# Mutating an antibody Fv against ribosomal protein S24e

The target was the 30S ribosomal protein S24e of a Euryarchaeota archaeon.

Target sequence: MEILERKDNPLLNRVEIKFVWNHPGEGTPTRKDMVIAAAKSEPNADKNLTYIKDVRTVFGKGRTEGYALIYADKASASIEPDYVSDRHKGLFGEPNEGDGE

Starting Fv, with heavy chain (HC) and light chain (LC) each numbered sequentially: VH: QVQLVQSGGEVKKPGASVKVSCKASGYNIGDHVMSWVRQAPGQGLEWMGWILENYGLTKYAQKVQGRVSMTIDTHTSTANMELRSLRSDDTAVYYCAKDLLYLELKGGDYGEAVWGQGTTVTVSS VL: DVVMTQSPLSLPVTLGQPASISCRSSQSLQDLGGNTFLSWFQQRPGQSPRRLIYKASNRDSGVPDRFSGSGSGTDFTLKISRVEAEDVGVYYCMQYSDAPVTFGGGTKVEIK

All structures, and every verdict on whether binding rose, fell or held steady, were computed rather than measured.

## 1. HC L57V and K106H

In comparison to the parent, initially the starting Fv, the binder carrying HC L57V and K106H showed a predicted loss of affinity. HC Leu57 in CDR-H2 had rested on the target's helical Ala75 and Ser76, and HC Lys106 in CDR-H3 against Ser78 and Asp82. No reliable complex emerged, but the shorter replacements may have lacked the necessary reach.

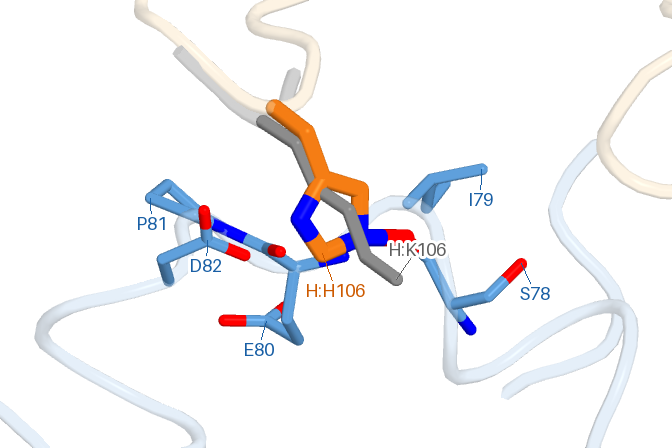
HC K106H near target Ser78, Ile79 and Asp82, with the old side chain gray, the new one orange and target residues blue. Here and below, any dashes link polar atoms that lie close in one sampled model; only those that persist from model to model count as bonds in the text.

## 2. LC D98Q and A99K

The LC D98Q/A99K mutant underperformed the parent in predicted binding. Both CDR-L3 residues had touched Pro10 in a target loop, and LC Ala99 also met Leu11. A lysine's charge might have suited this nonpolar patch poorly, although the mutant's placement was uncertain.

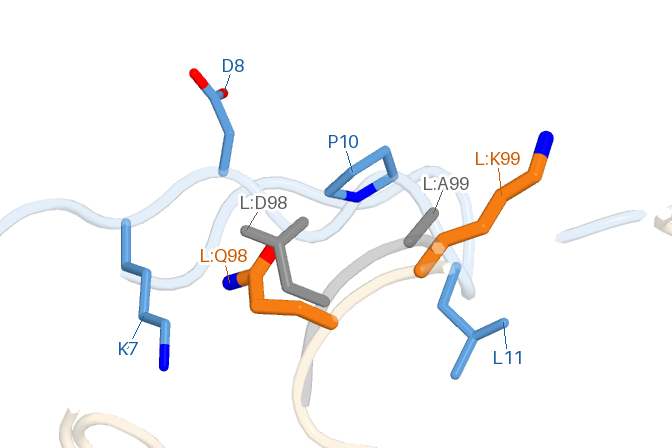
LC D98Q and A99K beside target Pro10 and Leu11.

## 3. HC K59W and LC L32V

Next to the parent, the HC K59W/LC L32V mutant was predicted to bind far worse, with no dependable pose. HC Lys59 had hydrogen-bonded to the target's Pro10 backbone and leaned on Leu11. LC Leu32 in CDR-L1 had lain across the target's strands, contacting Glu5 to Lys7, Glu16 to Lys18 and Tyr67, with a backbone hydrogen bond to Glu16. Bulky tryptophan or short valine could each have disturbed an anchor.

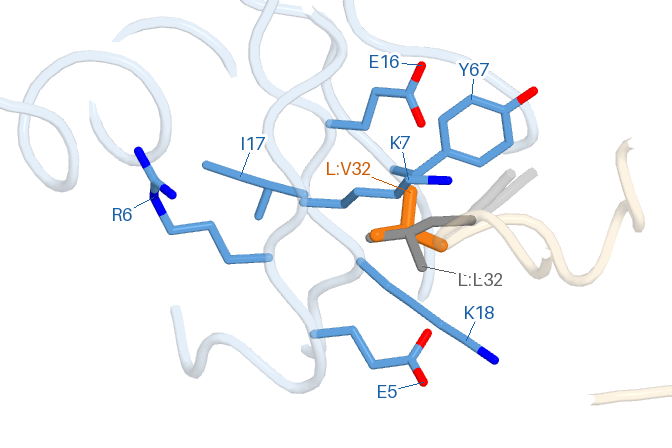
LC L32V amid target Glu5, Lys7, Glu16 and Tyr67.

## 4. HC L101W and LC V101H

The binder carrying HC L101W and LC V101H showed a large predicted loss of affinity relative to the parent. LC Val101 had pressed against target Leu11, which HC Leu101 only grazed. Crowding or added polarity around that leucine was plausible, but no trustworthy structure confirmed either.

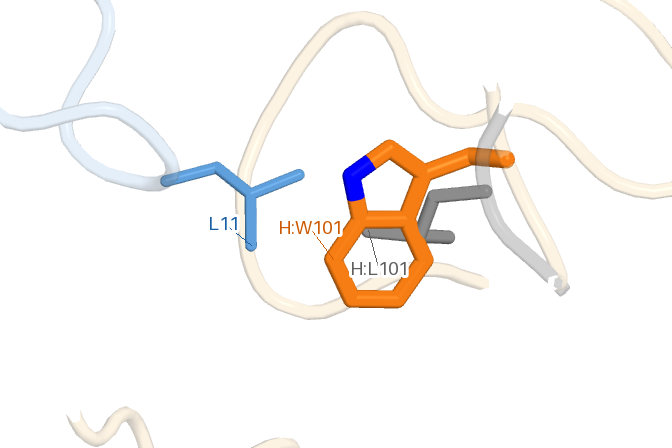
HC L101W near target Leu11, overlaid on the parent's pose.

## 5. LC L32I and G33S

The LC L32I/G33S mutant's computed binding fell short of the parent's, and its geometry was unresolved. LC Gly33 had merely brushed target Asp54 and Tyr67. Isoleucine branches nearer the backbone than leucine, and serine is less flexible than glycine, so either might have reshaped CDR-L1 against the strands.

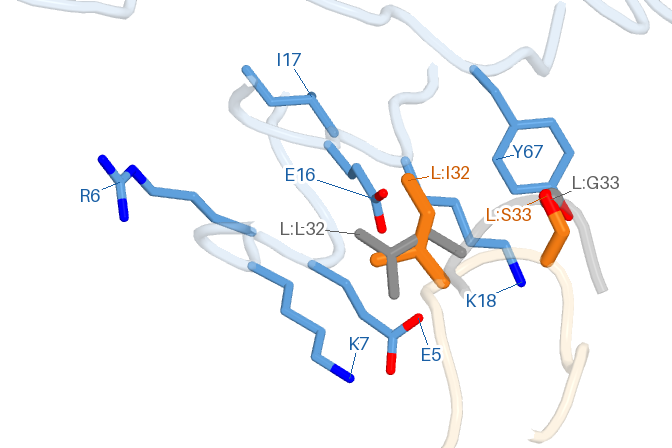
LC L32I and G33S facing target Lys7, Glu16 and Tyr67.

## 6. HC L101Y and LC L32V

Beside the parent, the HC L101Y/LC L32V mutant bound far worse in the prediction and could not be placed reliably. The recurrence of LC Val32 suggested that it covered the target's strands inadequately, though an aromatic ring at HC 101, near target Leu11, was also suspect.

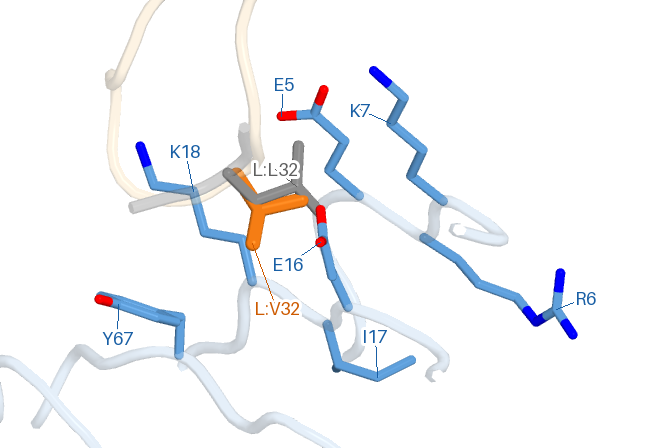
LC L32V opposite target Glu16, Ile17 and Tyr67.

## 7. HC L105M, HC K106R and LC L32F

Compared with the parent, the binder carrying HC L105M, HC K106R and LC L32F showed essentially unchanged predicted affinity. HC Met105 preserved leucine's contact with target Ile79, while HC Arg106 gained a salt bridge to Asp82 and a backbone hydrogen bond to Ile79. LC Phe32 still covered the strands but lost target Arg6, Lys7 and the Glu16 hydrogen bond. Gains and losses may have canceled.

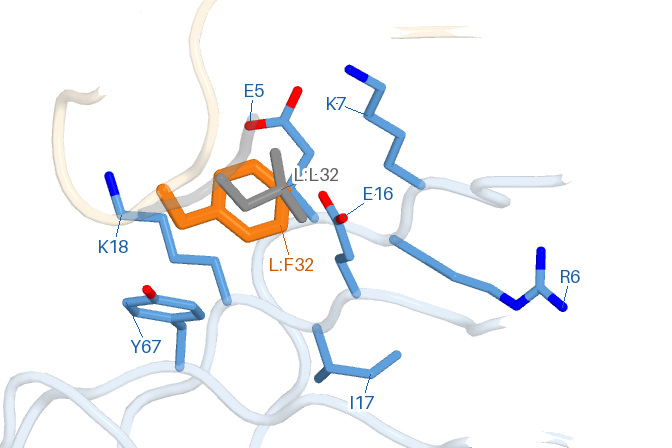
LC L32F with target Glu5, Glu16, Lys18 and Tyr67.

## 8. HC L52D, LC L32Y and LC G33T

The HC L52D/LC L32Y/LC G33T mutant greatly underperformed the parent in modelled binding. HC Leu52 had sat at the edge of target Ile79, an unpromising neighbor for a carboxylate. Tyrosine's hydroxyl or threonine's branching could also have upset CDR-L1, but the uncertain structure left the cause open.

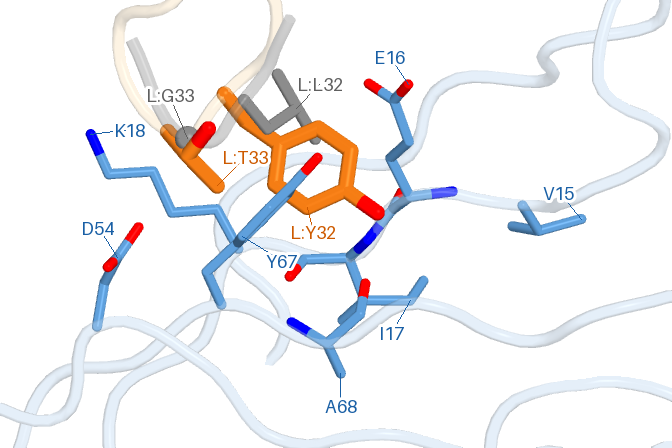
LC L32Y and G33T near target Glu16, Asp54 and Tyr67, overlaid on the parent's pose.

## 9. HC K106D, LC D31L and LC L32F

Against the parent, the HC K106D/LC D31L/LC L32F mutant was expected to bind worse, and no clear pose appeared. LC Asp31 had been close to the like-charged target Glu16 but had hydrogen-bonded to Tyr67; leucine could do neither. HC Asp106 probably introduced fresh repulsion from target Asp82.

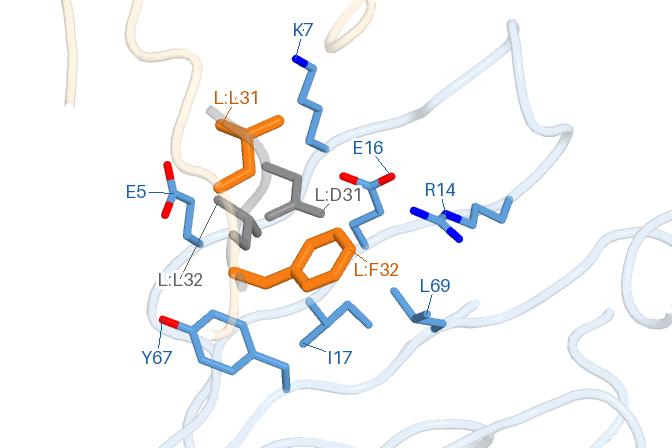
LC D31L and L32F near target Arg14, Glu16 and Tyr67.

## 10. LC L32V and A99G

The binder carrying LC L32V and A99G showed a steep drop in predicted affinity from the parent. Both mutations trimmed nonpolar side chains, one facing the target's strands and the other Pro10 and Leu11. Lost packing seemed likely, although the model was too uncertain to show it.

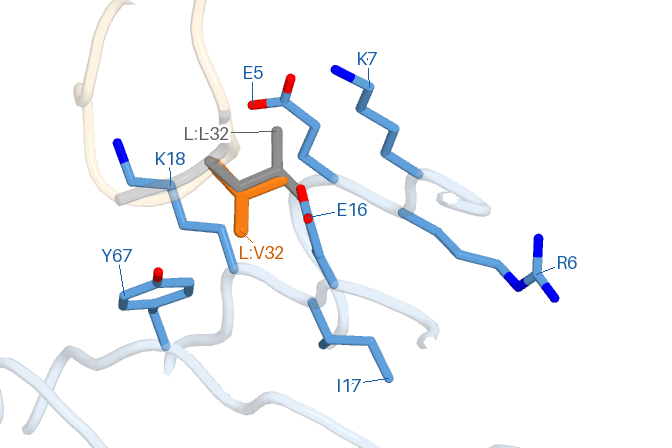
LC L32V against target Lys7, Ile17 and Tyr67.

## 11. HC L105M, LC L32F and LC A99L

The HC L105M/LC L32F/LC A99L mutant outperformed the parent in predicted binding and became the new parent. LC Leu99 met target Pro10 and Leu11 as alanine had, but with more nonpolar surface. HC Met105 stayed on target Ile79, to which HC Lys106 gained a backbone hydrogen bond. LC Phe32 kept most strand contacts, though backbone bonds from LC 30 and 32 to target Lys7 and Glu16 disappeared. Comparison with mutant 7 hinted at a benefit from LC Leu99, but the two also differed at HC 106.

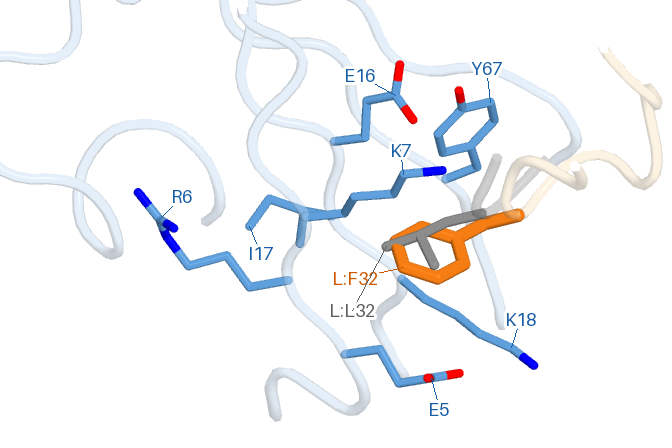
LC L32F among target Glu5, Lys7, Glu16 and Tyr67.

## 12. HC Y55H and LC F32L

Next to its parent, the HC Y55H/LC F32L mutant was predicted to bind better, and it was carried forward. HC His55 in CDR-H2 retained tyrosine's packing on target Ser78 and Ile79 and added a hydrogen bond to Ser78. With LC Leu32 restored, the backbone bonds to target Lys7 and Glu16 returned, as did the proximity of LC Asp31 to Glu16. Either mutation could have supplied the gain.

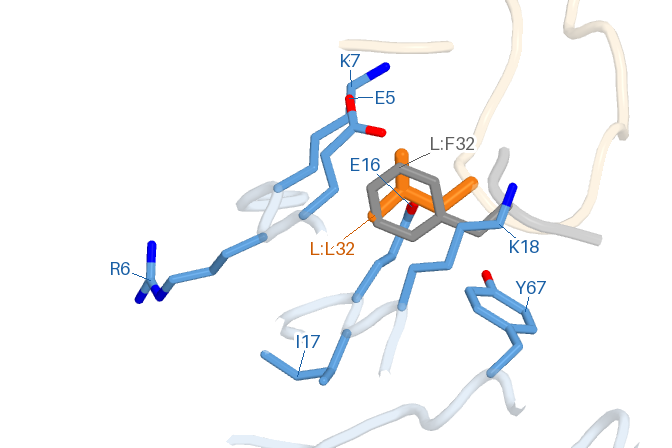
LC F32L alongside target Arg6, Lys7, Glu16 and Tyr67.

## 13. HC H55K, HC L57F and LC D31T

Relative to the parent, the binder carrying HC H55K, HC L57F and LC D31T showed a large computed loss of affinity and no convincing pose. Flexible lysine may have forfeited histidine's fit against target Ser78 and Ile79, and phenylalanine may have crowded Ala75 and Ser76. Any benefit from removing the negative charge near target Glu16 went unseen.

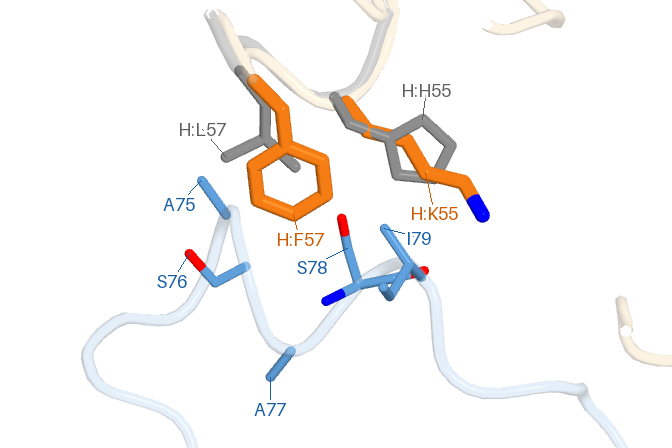
HC H55K and L57F by target Ala75, Ser76, Ser78 and Ile79, overlaid on the parent's pose.

## 14. LC L32F and F37A

The LC L32F/F37A mutant's predicted binding paralleled the parent's, which was retained. LC Phe32 exchanged target Arg6 and Lys7 for Lys18, and the backbone bonds to Lys7 and Glu16 were lost again. Less repulsion between LC Asp31 and target Glu16, and closer packing of HC Met105 on Ile79, may have compensated. Neither residue at LC 37 made lasting target contact.

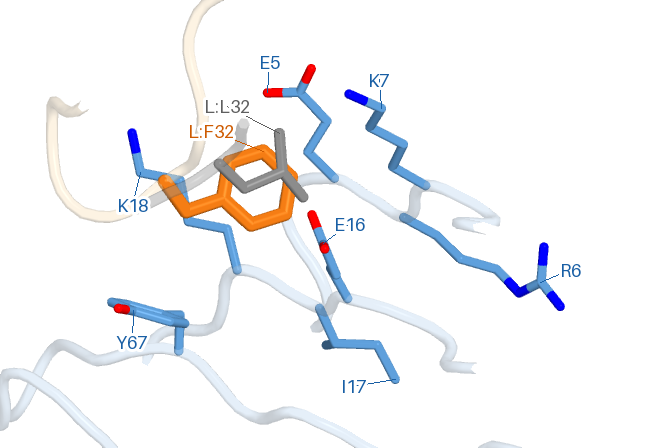
LC L32F over target Glu16, Ile17, Lys18 and Tyr67.

## 15. LC L32F, F37A and D60A

Set beside the parent, the LC L32F/F37A/D60A mutant was predicted to bind about equally well and was not adopted. LC Phe32 behaved as before, while HC His55 and Glu104 gained hydrogen bonds to the target's Ser78 backbone and Tyr83, respectively. LC 60 in CDR-L2 had no persistent target contact, consistent with D60A making no evident difference.

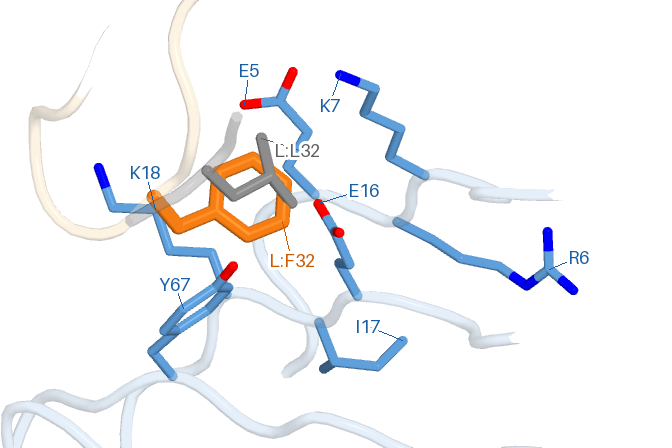
LC L32F next to target Glu5, Glu16, Lys18 and Tyr67.

## 16. HC W50M, E104W and M105R

The binder carrying HC W50M, E104W and M105R showed far lower predicted affinity than the parent. HC Trp50 had offered a broad ring to target Leu11, whereas HC Glu104 and Met105 only skimmed Ile79 and Pro81. Losing the ring or enlarging the CDR-H3 residues could have been responsible; no reliable structure distinguished them.

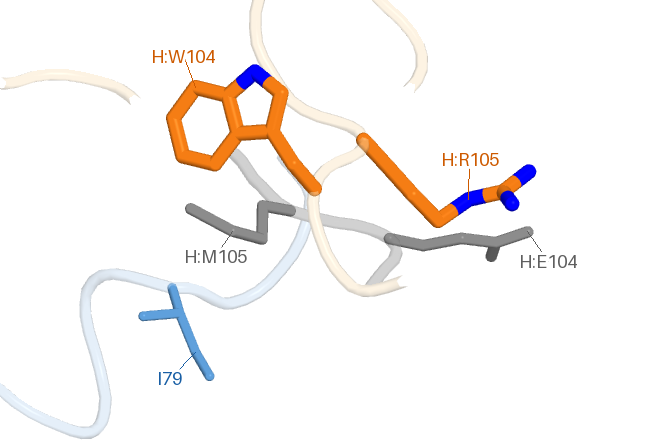
HC E104W and M105R near target Ile79, overlaid on the parent's pose.

## What the predictions favored

Mutant 12 was the best overall, differing from the start by HC Y55H, HC L105M and LC A99L. Its predicted binding was far better than the starting Fv's, and its interface was modelled with moderate confidence.

Final sequence: VH: QVQLVQSGGEVKKPGASVKVSCKASGYNIGDHVMSWVRQAPGQGLEWMGWILENHGLTKYAQKVQGRVSMTIDTHTSTANMELRSLRSDDTAVYYCAKDLLYLEMKGGDYGEAVWGQGTTVTVSS VL: DVVMTQSPLSLPVTLGQPASISCRSSQSLQDLGGNTFLSWFQQRPGQSPRRLIYKASNRDSGVPDRFSGSGSGTDFTLKISRVEAEDVGVYYCMQYSDLPVTFGGGTKVEIK

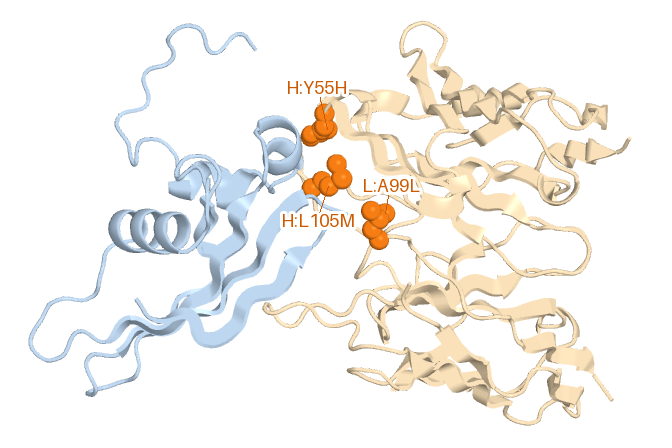
The final complex, with the target pale blue, the binder pale orange and side chains that differ from the start as orange spheres.

The predictions favored nonpolar cover for the target's Pro10 to Leu12 loop, supplied by HC Trp47, Trp50 and Leu103 and LC Leu99 and Val101, with HC Lys59 hydrogen-bonding to Pro10 and Asn13. On the target's strands, they accepted leucine or phenylalanine at LC 32, with leucine preserving the backbone bonds. Along the target's helical surface, they favored HC Leu57 on Ala75 and Ser76, a hydrogen-bonding ring at HC 55 for Ser78, and a long, positive side chain at HC 106 for Asp82.

Because mutations came in groups, the warnings were tentative. The predictions disfavored mutants with valine, isoleucine or tyrosine at LC 32, a side chain at LC 33, lysine or glycine at LC 99, aromatic residues at HC 101, histidine or aspartate at HC 106, or the loss of HC Trp50.